# Redesigning a nanobody against a cofactor biosynthesis protein

The target is a bacterial protein containing a dinitrogenase iron-molybdenum cofactor biosynthesis domain. The site is a mostly helical surface that mixes hydrophobic and charged side chains.

Target sequence: MIAVVPVTAEGRTGHSWGKAPRVAVATVSDGAITDWQEHEVRWDVSHDEGTEGSHHARVARFLLDHQVGAVVVDHMGAGMVRMLASMDIRVLQATQDDAHEAVLAAVRAVPA

Starting nanobody: DVQLVESGGGLVQAGGSLRLSCAASGFTFSEHWMYWGRQAPGKGREWVSGINWDSSDIYYASSVKGRFTISRDNAKNTLYLQMNNLKPEDTALYYCATLIPDPGLPGDWLMYWGQGTQVTVSS

Predicted structure:
Amino acid sequence: MIAVVPVTAEGRTGHSWGKAPRVAVATVSDGAITDWQEHEVRWDVSHDEGTEGSHHARVARFLLDHQVGAVVVDHMGAGMVRMLASMDIRVLQATQDDAHEAVLAAVRAVPA
Amino acid sequence: DVQLVESGGGLVQAGGSLRLSCAASGFTFSEHWMYWGRQAPGKGREWVSGINWDSSDIYYASSVKGRFTISRDNAKNTLYLQMNNLKPEDTALYYCATLIPDPGLPGDWLMYWGQGTQVTVSS
């Protein structure tokens, strides 16, 4: 499964999805992270620069490009939740402050 | 009513080619990103390719890059996927999709999918 989580420079879970400056794309296999790549997506900038549709399209494009199956967050607006659900992307709760641990805990909680 | 109608699927031998079409209506086609996805039996959906409104920005999944070509004709409201050097693992139901504002909830966006066209690649 490929999951995305907002991250800080210190490797902690970021608190905002819609304005995240940085995210990690994690590949989870057999209960372990097998790949971890961080991206400066600057959604904080793109959210403020264009229309809401331009920002949503940018976020959607990133998720499709990386074949993302899940997003791990502590908060997300209802519109973005509906958009992700329509894309068959799960929205999972971040329950850990460490970003790696948040991803592993969230993916383990997904029913088989 | 947003409608996406795929066509051009069929049975083809490995190494062969097919061209898929997606006829779009019910929205302003020339203003939206268009996507191809596919679903193999017993598997989740996979995103194959996407193209923006003026074709200036295109992506491909690594599994199809170099073999598939996405294009669009905005005058005909039609999206295309040229599939070359087909492999048995390309066997799937192929869908076109687009992200459209929800008319009932301004500010919300939803992904709309067509019913799909079957591609079967025999070895």

Numbering is sequential along each chain, and residues belong to the binder unless marked as the target's. At the site, target A57, A60, L64, M83 and M87 offer nonpolar surface, while target E52, R61, D65, R82 and D88 carry charges. All structures and binding outcomes here come from computation, not experiment. Each mutant is compared with the parent sequence, the best design so far.

## D57S

Would dropping D57S mean missing a better binder?

Result: No, predicted binding is about the same, so the parent sequence stays. In CDR2, D57 forms a salt bridge with target R61, whereas serine finds no lasting partner. The bridge appears dispensable.

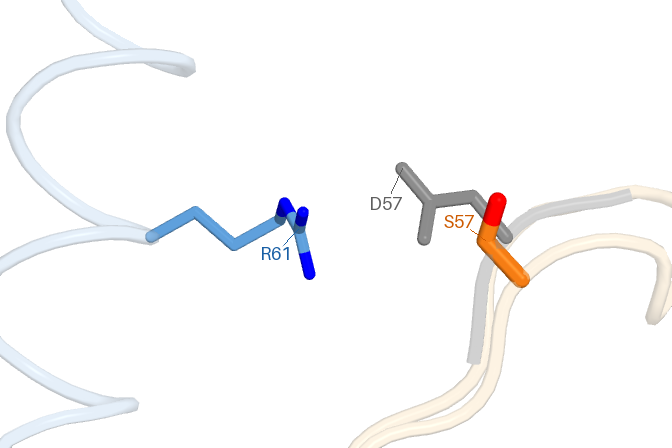
D57S beside target R61, with the old side chain gray, the new one orange and the target's residues blue. The close-ups each come from a single predicted structure, whose polar contacts are dashed; the text goes by what most predictions agree on, which may be fewer bonds.

## M111L

What happens to predicted affinity with M111L?

Result: It falls. M111 in CDR3 rests against target S86 and M87, its backbone hydrogen-bonding to that serine. The mutant cannot be placed reliably, but branched leucine may fit less well than flexible methionine.

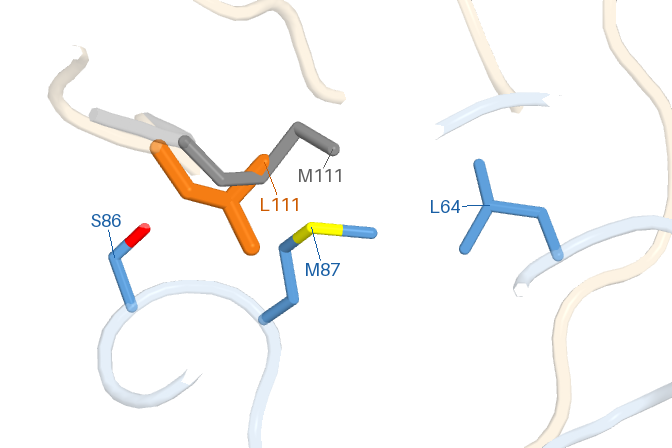
M111L overlaid on the parent's pose, with target L64, S86 and M87.

## W109Y

Is W109Y predicted to strengthen or weaken binding?

Result: It is predicted to weaken it. W109 in CDR3 lies against target G53, H56 and M83. Tyrosine's contacts are uncertain, though its smaller ring may cover this patch poorly.

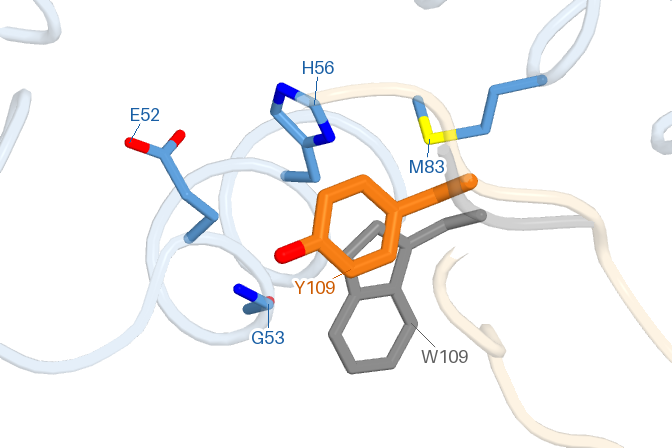
W109Y with target E52, G53, H56 and M83.

## D57L+L99P

How does D57L+L99P affect binding?

Result: Unfavourably; modelled binding suffers. In the parent sequence, D57 pairs with target R61 and CDR3's L99 touches target M83. The mutant has no dependable pose. Proline could distort the loop, but neither change is tested alone.

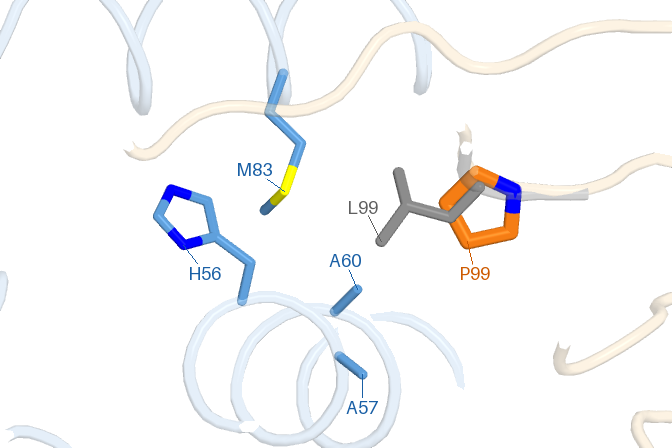
L99P overlaid on the parent's pose, with target H56, A57, A60 and M83.

## L110Y

Would skipping L110Y mean overlooking a better binder?

Result: No, drop it; predicted binding declines. L110 in CDR3 sits against target R82 and S86. A bulky, rigid ring may not fit there, although the mutant's placement is too uncertain to tell.

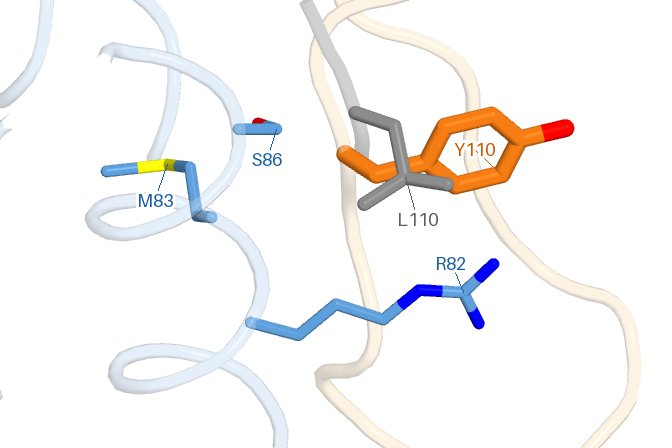
L110Y with target R82, M83 and S86.

## Y35V

How does predicted affinity respond to Y35V?

Result: It falls. Y35 in CDR1 leans on target L64. No trustworthy arrangement emerges for valine, which may be too short to reach that leucine.

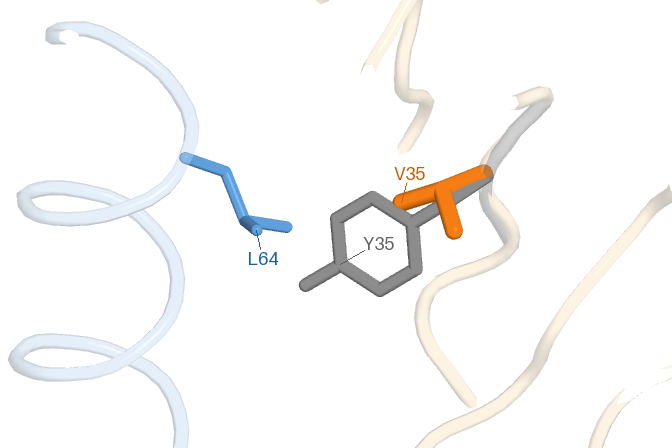
Y35V overlaid on the parent's pose, with target L64.

## G107D

Should we expect G107D to strengthen or weaken binding?

Result: It is predicted to strengthen it, and G107D joins the parent sequence. The CDR3 glycine only grazes target E52 and H56. Aspartate sits near the like charge of target E52, which does not explain a gain. Elsewhere, Y59 adds a hydrogen bond to the backbone of target D65, and D108 adds packing against target R82. Replacing flexible glycine may steady the loop.

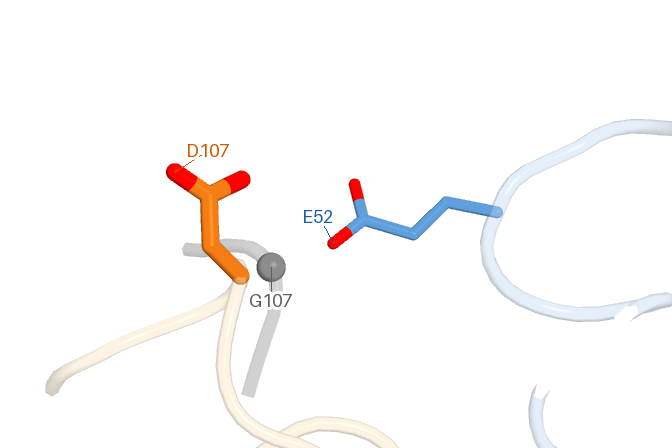
G107D beside target E52.

## L110Y with D107 in place

What effect does L110Y have on this parent sequence?

Result: A very unfavourable one; predicted binding suffers greatly. Leucine's fit against target R82 and S86 again gives way to an unresolved pose, suggesting that tyrosine suits neither background.

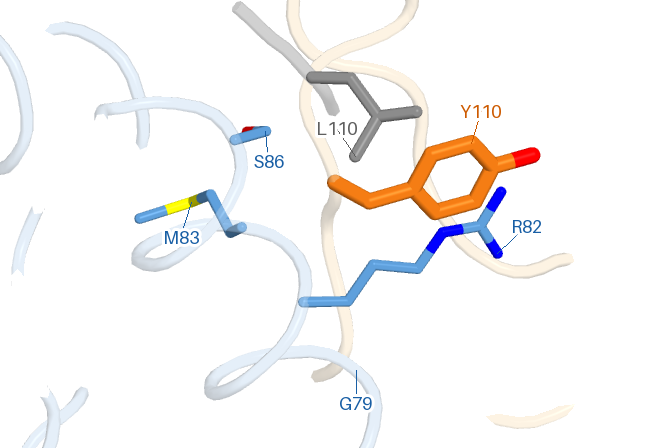
L110Y with target G79, R82, M83 and S86.

## Y59W

Would leaving out Y59W cost us a better binder?

Result: Yes, keep it; it is predicted to bind better. Y59 in CDR2 touches target D65 and hydrogen-bonds to its backbone. Tryptophan also touches and hydrogen-bonds to that residue, while reaching target L64. The added nonpolar contact plausibly helps, even though D108 loses its packing against target R82.

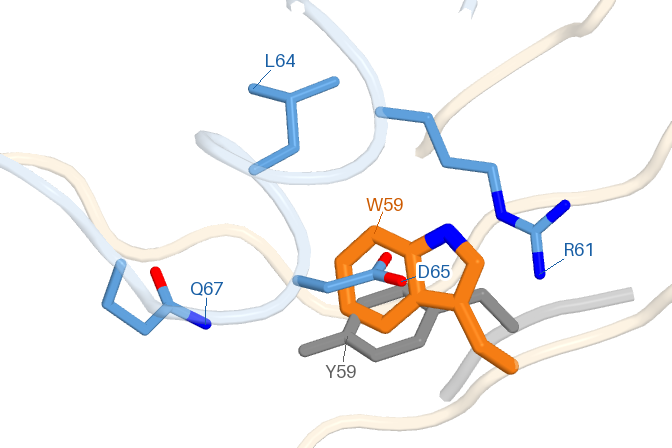
Y59W with target R61, L64, D65 and Q67.

## D107S

What does D107S do to predicted affinity?

Result: Predicted affinity holds steady, and D107 stays. Aspartate now only brushes target H56, while serine brushes target E52 and H56, and D108 regains packing against target R82. The earlier gain therefore seems to owe more to replacing glycine than to adding charge.

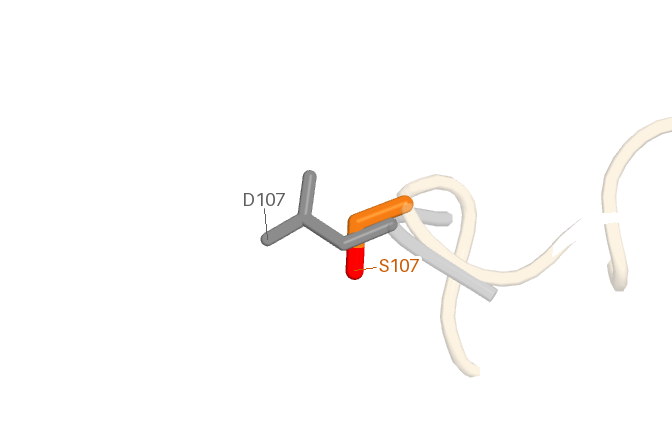
D107S, with no target residue near enough to draw.

## E31M+L99I

Is E31M+L99I expected to tighten or loosen binding?

Result: It is expected to loosen it greatly. In the current parent sequence, CDR1's E31 touches target T51 and hydrogen-bonds to it through the binder backbone; methionine keeps neither contact. L99I trades target A57 and M83 for target A60 and M87, and framework R45 gains a hydrogen bond to the backbone of target M87. Either change could be responsible.

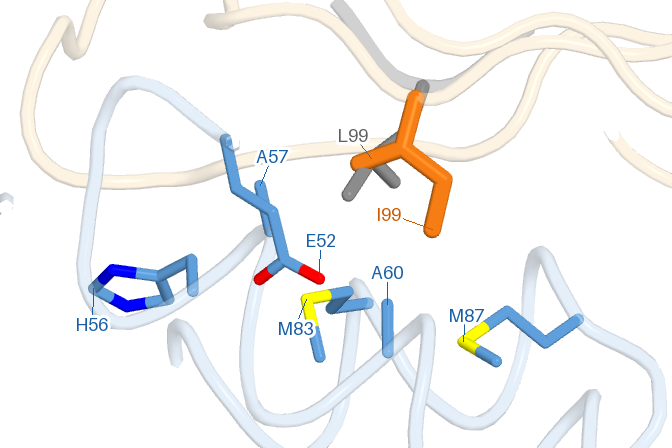
L99I with target A57, A60, M83 and M87 among the residues drawn.

## E31Y

How does binding fare with E31Y?

Result: Very poorly; computed binding drops sharply. Tyrosine, like methionine, loses both the packing and the hydrogen bond to target T51. That contact may matter in this parent sequence, and L99I need not be the cause of the previous loss.

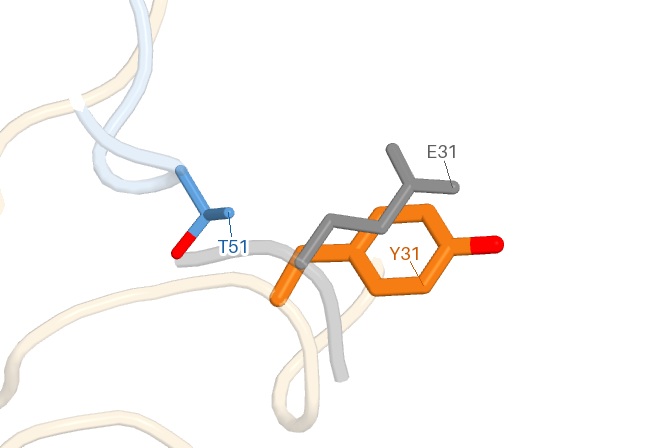
E31Y beside target T51.

## F29G+D57E

Would discarding F29G+D57E mean missing a better binder?

Result: Yes; predicted binding improves, and both changes carry forward. Position 29 in CDR1 has no persistent target contact before or after, and E57 keeps the salt bridge to target R61. Y35 gains a hydrogen bond to target D65, R45 a salt bridge to target D88, and L99 contact with target A60, while W109 leaves target H56. Longer glutamate or a looser CDR1 might let the binder resettle, but their contributions cannot be separated.

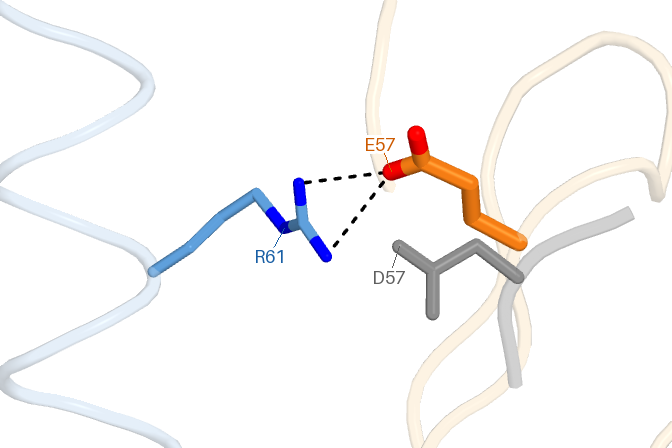
D57E beside target R61.

## W109G

Where does predicted affinity go with W109G?

Result: It falls steeply. Tryptophan covers target G53, A57 and M83 and hydrogen-bonds to the backbone of target G53. Glycine merely skims target H56 and M83. Also lost are Y35's hydrogen bond to target D65, L99's contact with target A60 and D102's salt bridge to target R82. Together with W109Y, this suggests that the large indole ring anchors the interface.

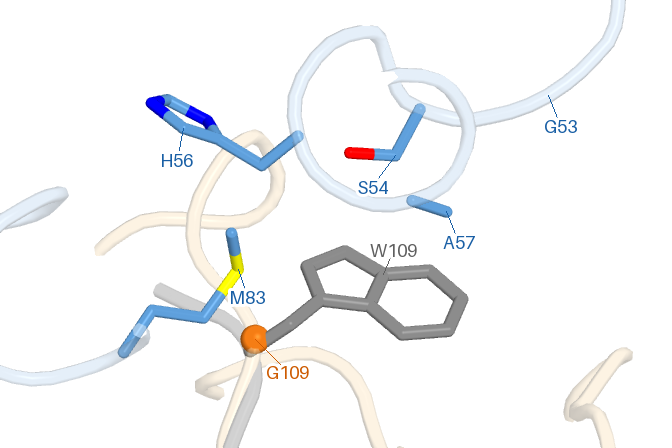
W109G with target G53, S54, H56, A57 and M83.

## L110R

Is L110R predicted to strengthen or weaken binding?

Result: Neither; predicted binding stays about the same, and L110 remains. Leucine touches target R82 and S86. Arginine still lies against target R82 despite their like charges, while D102 loses its bridge to that residue. Perhaps a flexible chain adapts where tyrosine's ring cannot.

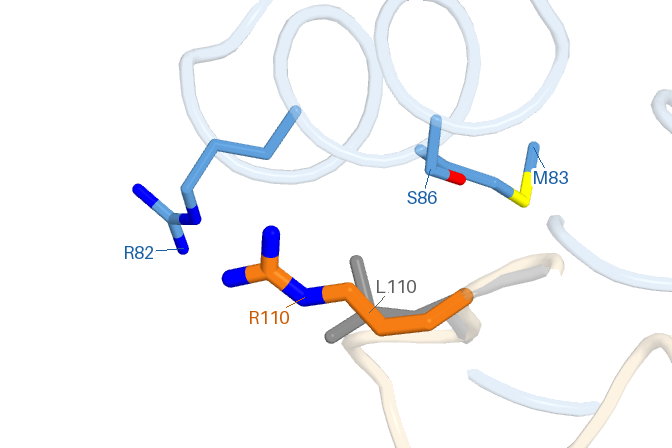
L110R with target R82, M83 and S86.

## Y35W+D108Y

What is the effect of Y35W+D108Y?

Result: Strongly unfavourable; modelled binding is far weaker. Y35W abandons target L64 and D65 for target A57 and A60. In CDR3, D108Y exchanges a salt bridge with target R82 for packing against target A78, G79 and R82. L99 and W109 gain contact with target H56, but W47 loses its backbone hydrogen bond to target Q67, L99 leaves target A60 and D107 leaves target E52. This mutant alone cannot assign the blame.

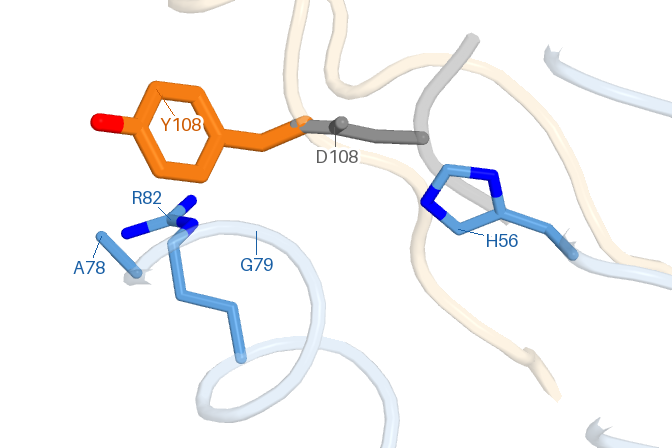
D108Y with target H56, A78, G79 and R82.

## D108Y

Would passing over D108Y alone mean missing a better binder?

Result: Yes, keep it; predicted binding improves. Tyrosine gives up the salt bridge to target R82 and settles against target H56, G79 and M80. W33 gains contact with target A57, W109 regains target H56, and L99 shifts from target A60 to target M87. Aromatic packing appears to be worth more here than the charge pair. The previous loss thus points to Y35W, by itself or in combination with Y108.

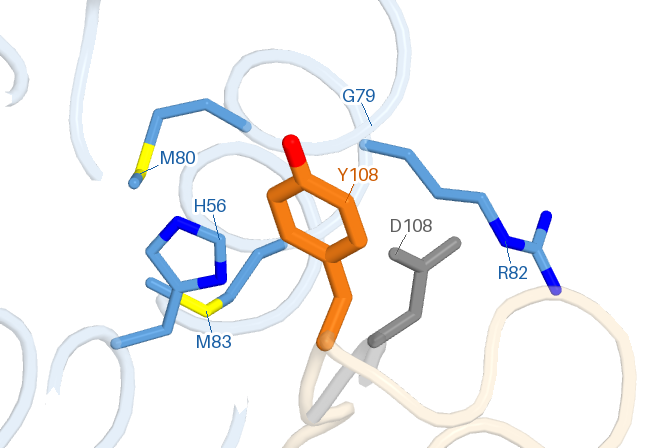
D108Y with target H56, G79, M80, R82 and M83.

## The resulting design

The best design carries F29G+D57E+Y59W+G107D+D108Y. It is predicted to bind far better than the starting nanobody, and its interface is modelled with confidence.

Final sequence: DVQLVESGGGLVQAGGSLRLSCAASGFTGSEHWMYWGRQAPGKGREWVSGINWDSSEIWYASSVKGRFTISRDNAKNTLYLQMNNLKPEDTALYYCATLIPDPGLPDYWLMYWGQGTQVTVSS

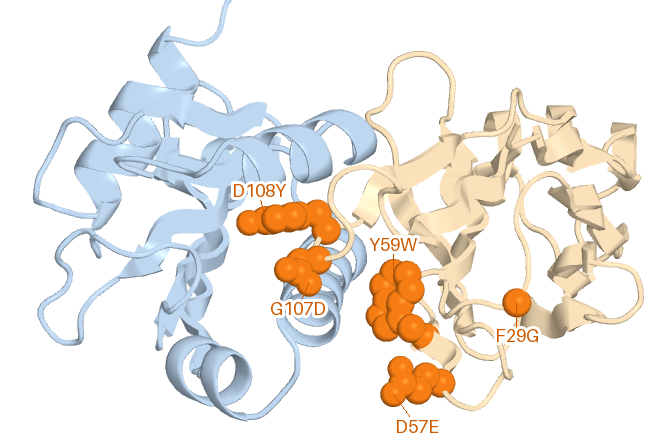
The whole final complex, with the target pale blue, the binder pale orange and the changed side chains as orange spheres.

## What this target wants

The predictions favour large aromatics on the target's helices: Y108 against target H56, G79 and M80, W109 across target G53, H56, A57 and M83, and W59 on target D65. They also favour keeping tyrosine at 35 for target L64 and D65, and methionine at 111 for target L64, S86 and M87. Framework W47 and W113 add packing and hydrogen bonds, though neither is varied.

Salt bridges join E57 to target R61, D102 to target R82 and R45 to target D88, but charge pairs are not always needed, as D57S and D108Y suggest. Position 107 does well with a small polar residue, and 110 accepts leucine or arginine.

The predictions discourage shrinking W109, or placing tyrosine at 110, leucine at 111 or valine at 35. They also favour leaving E31 alone, although it is not among the final contacts. Tryptophan at 35 and proline or isoleucine at 99 are suspect, but appear only alongside other changes.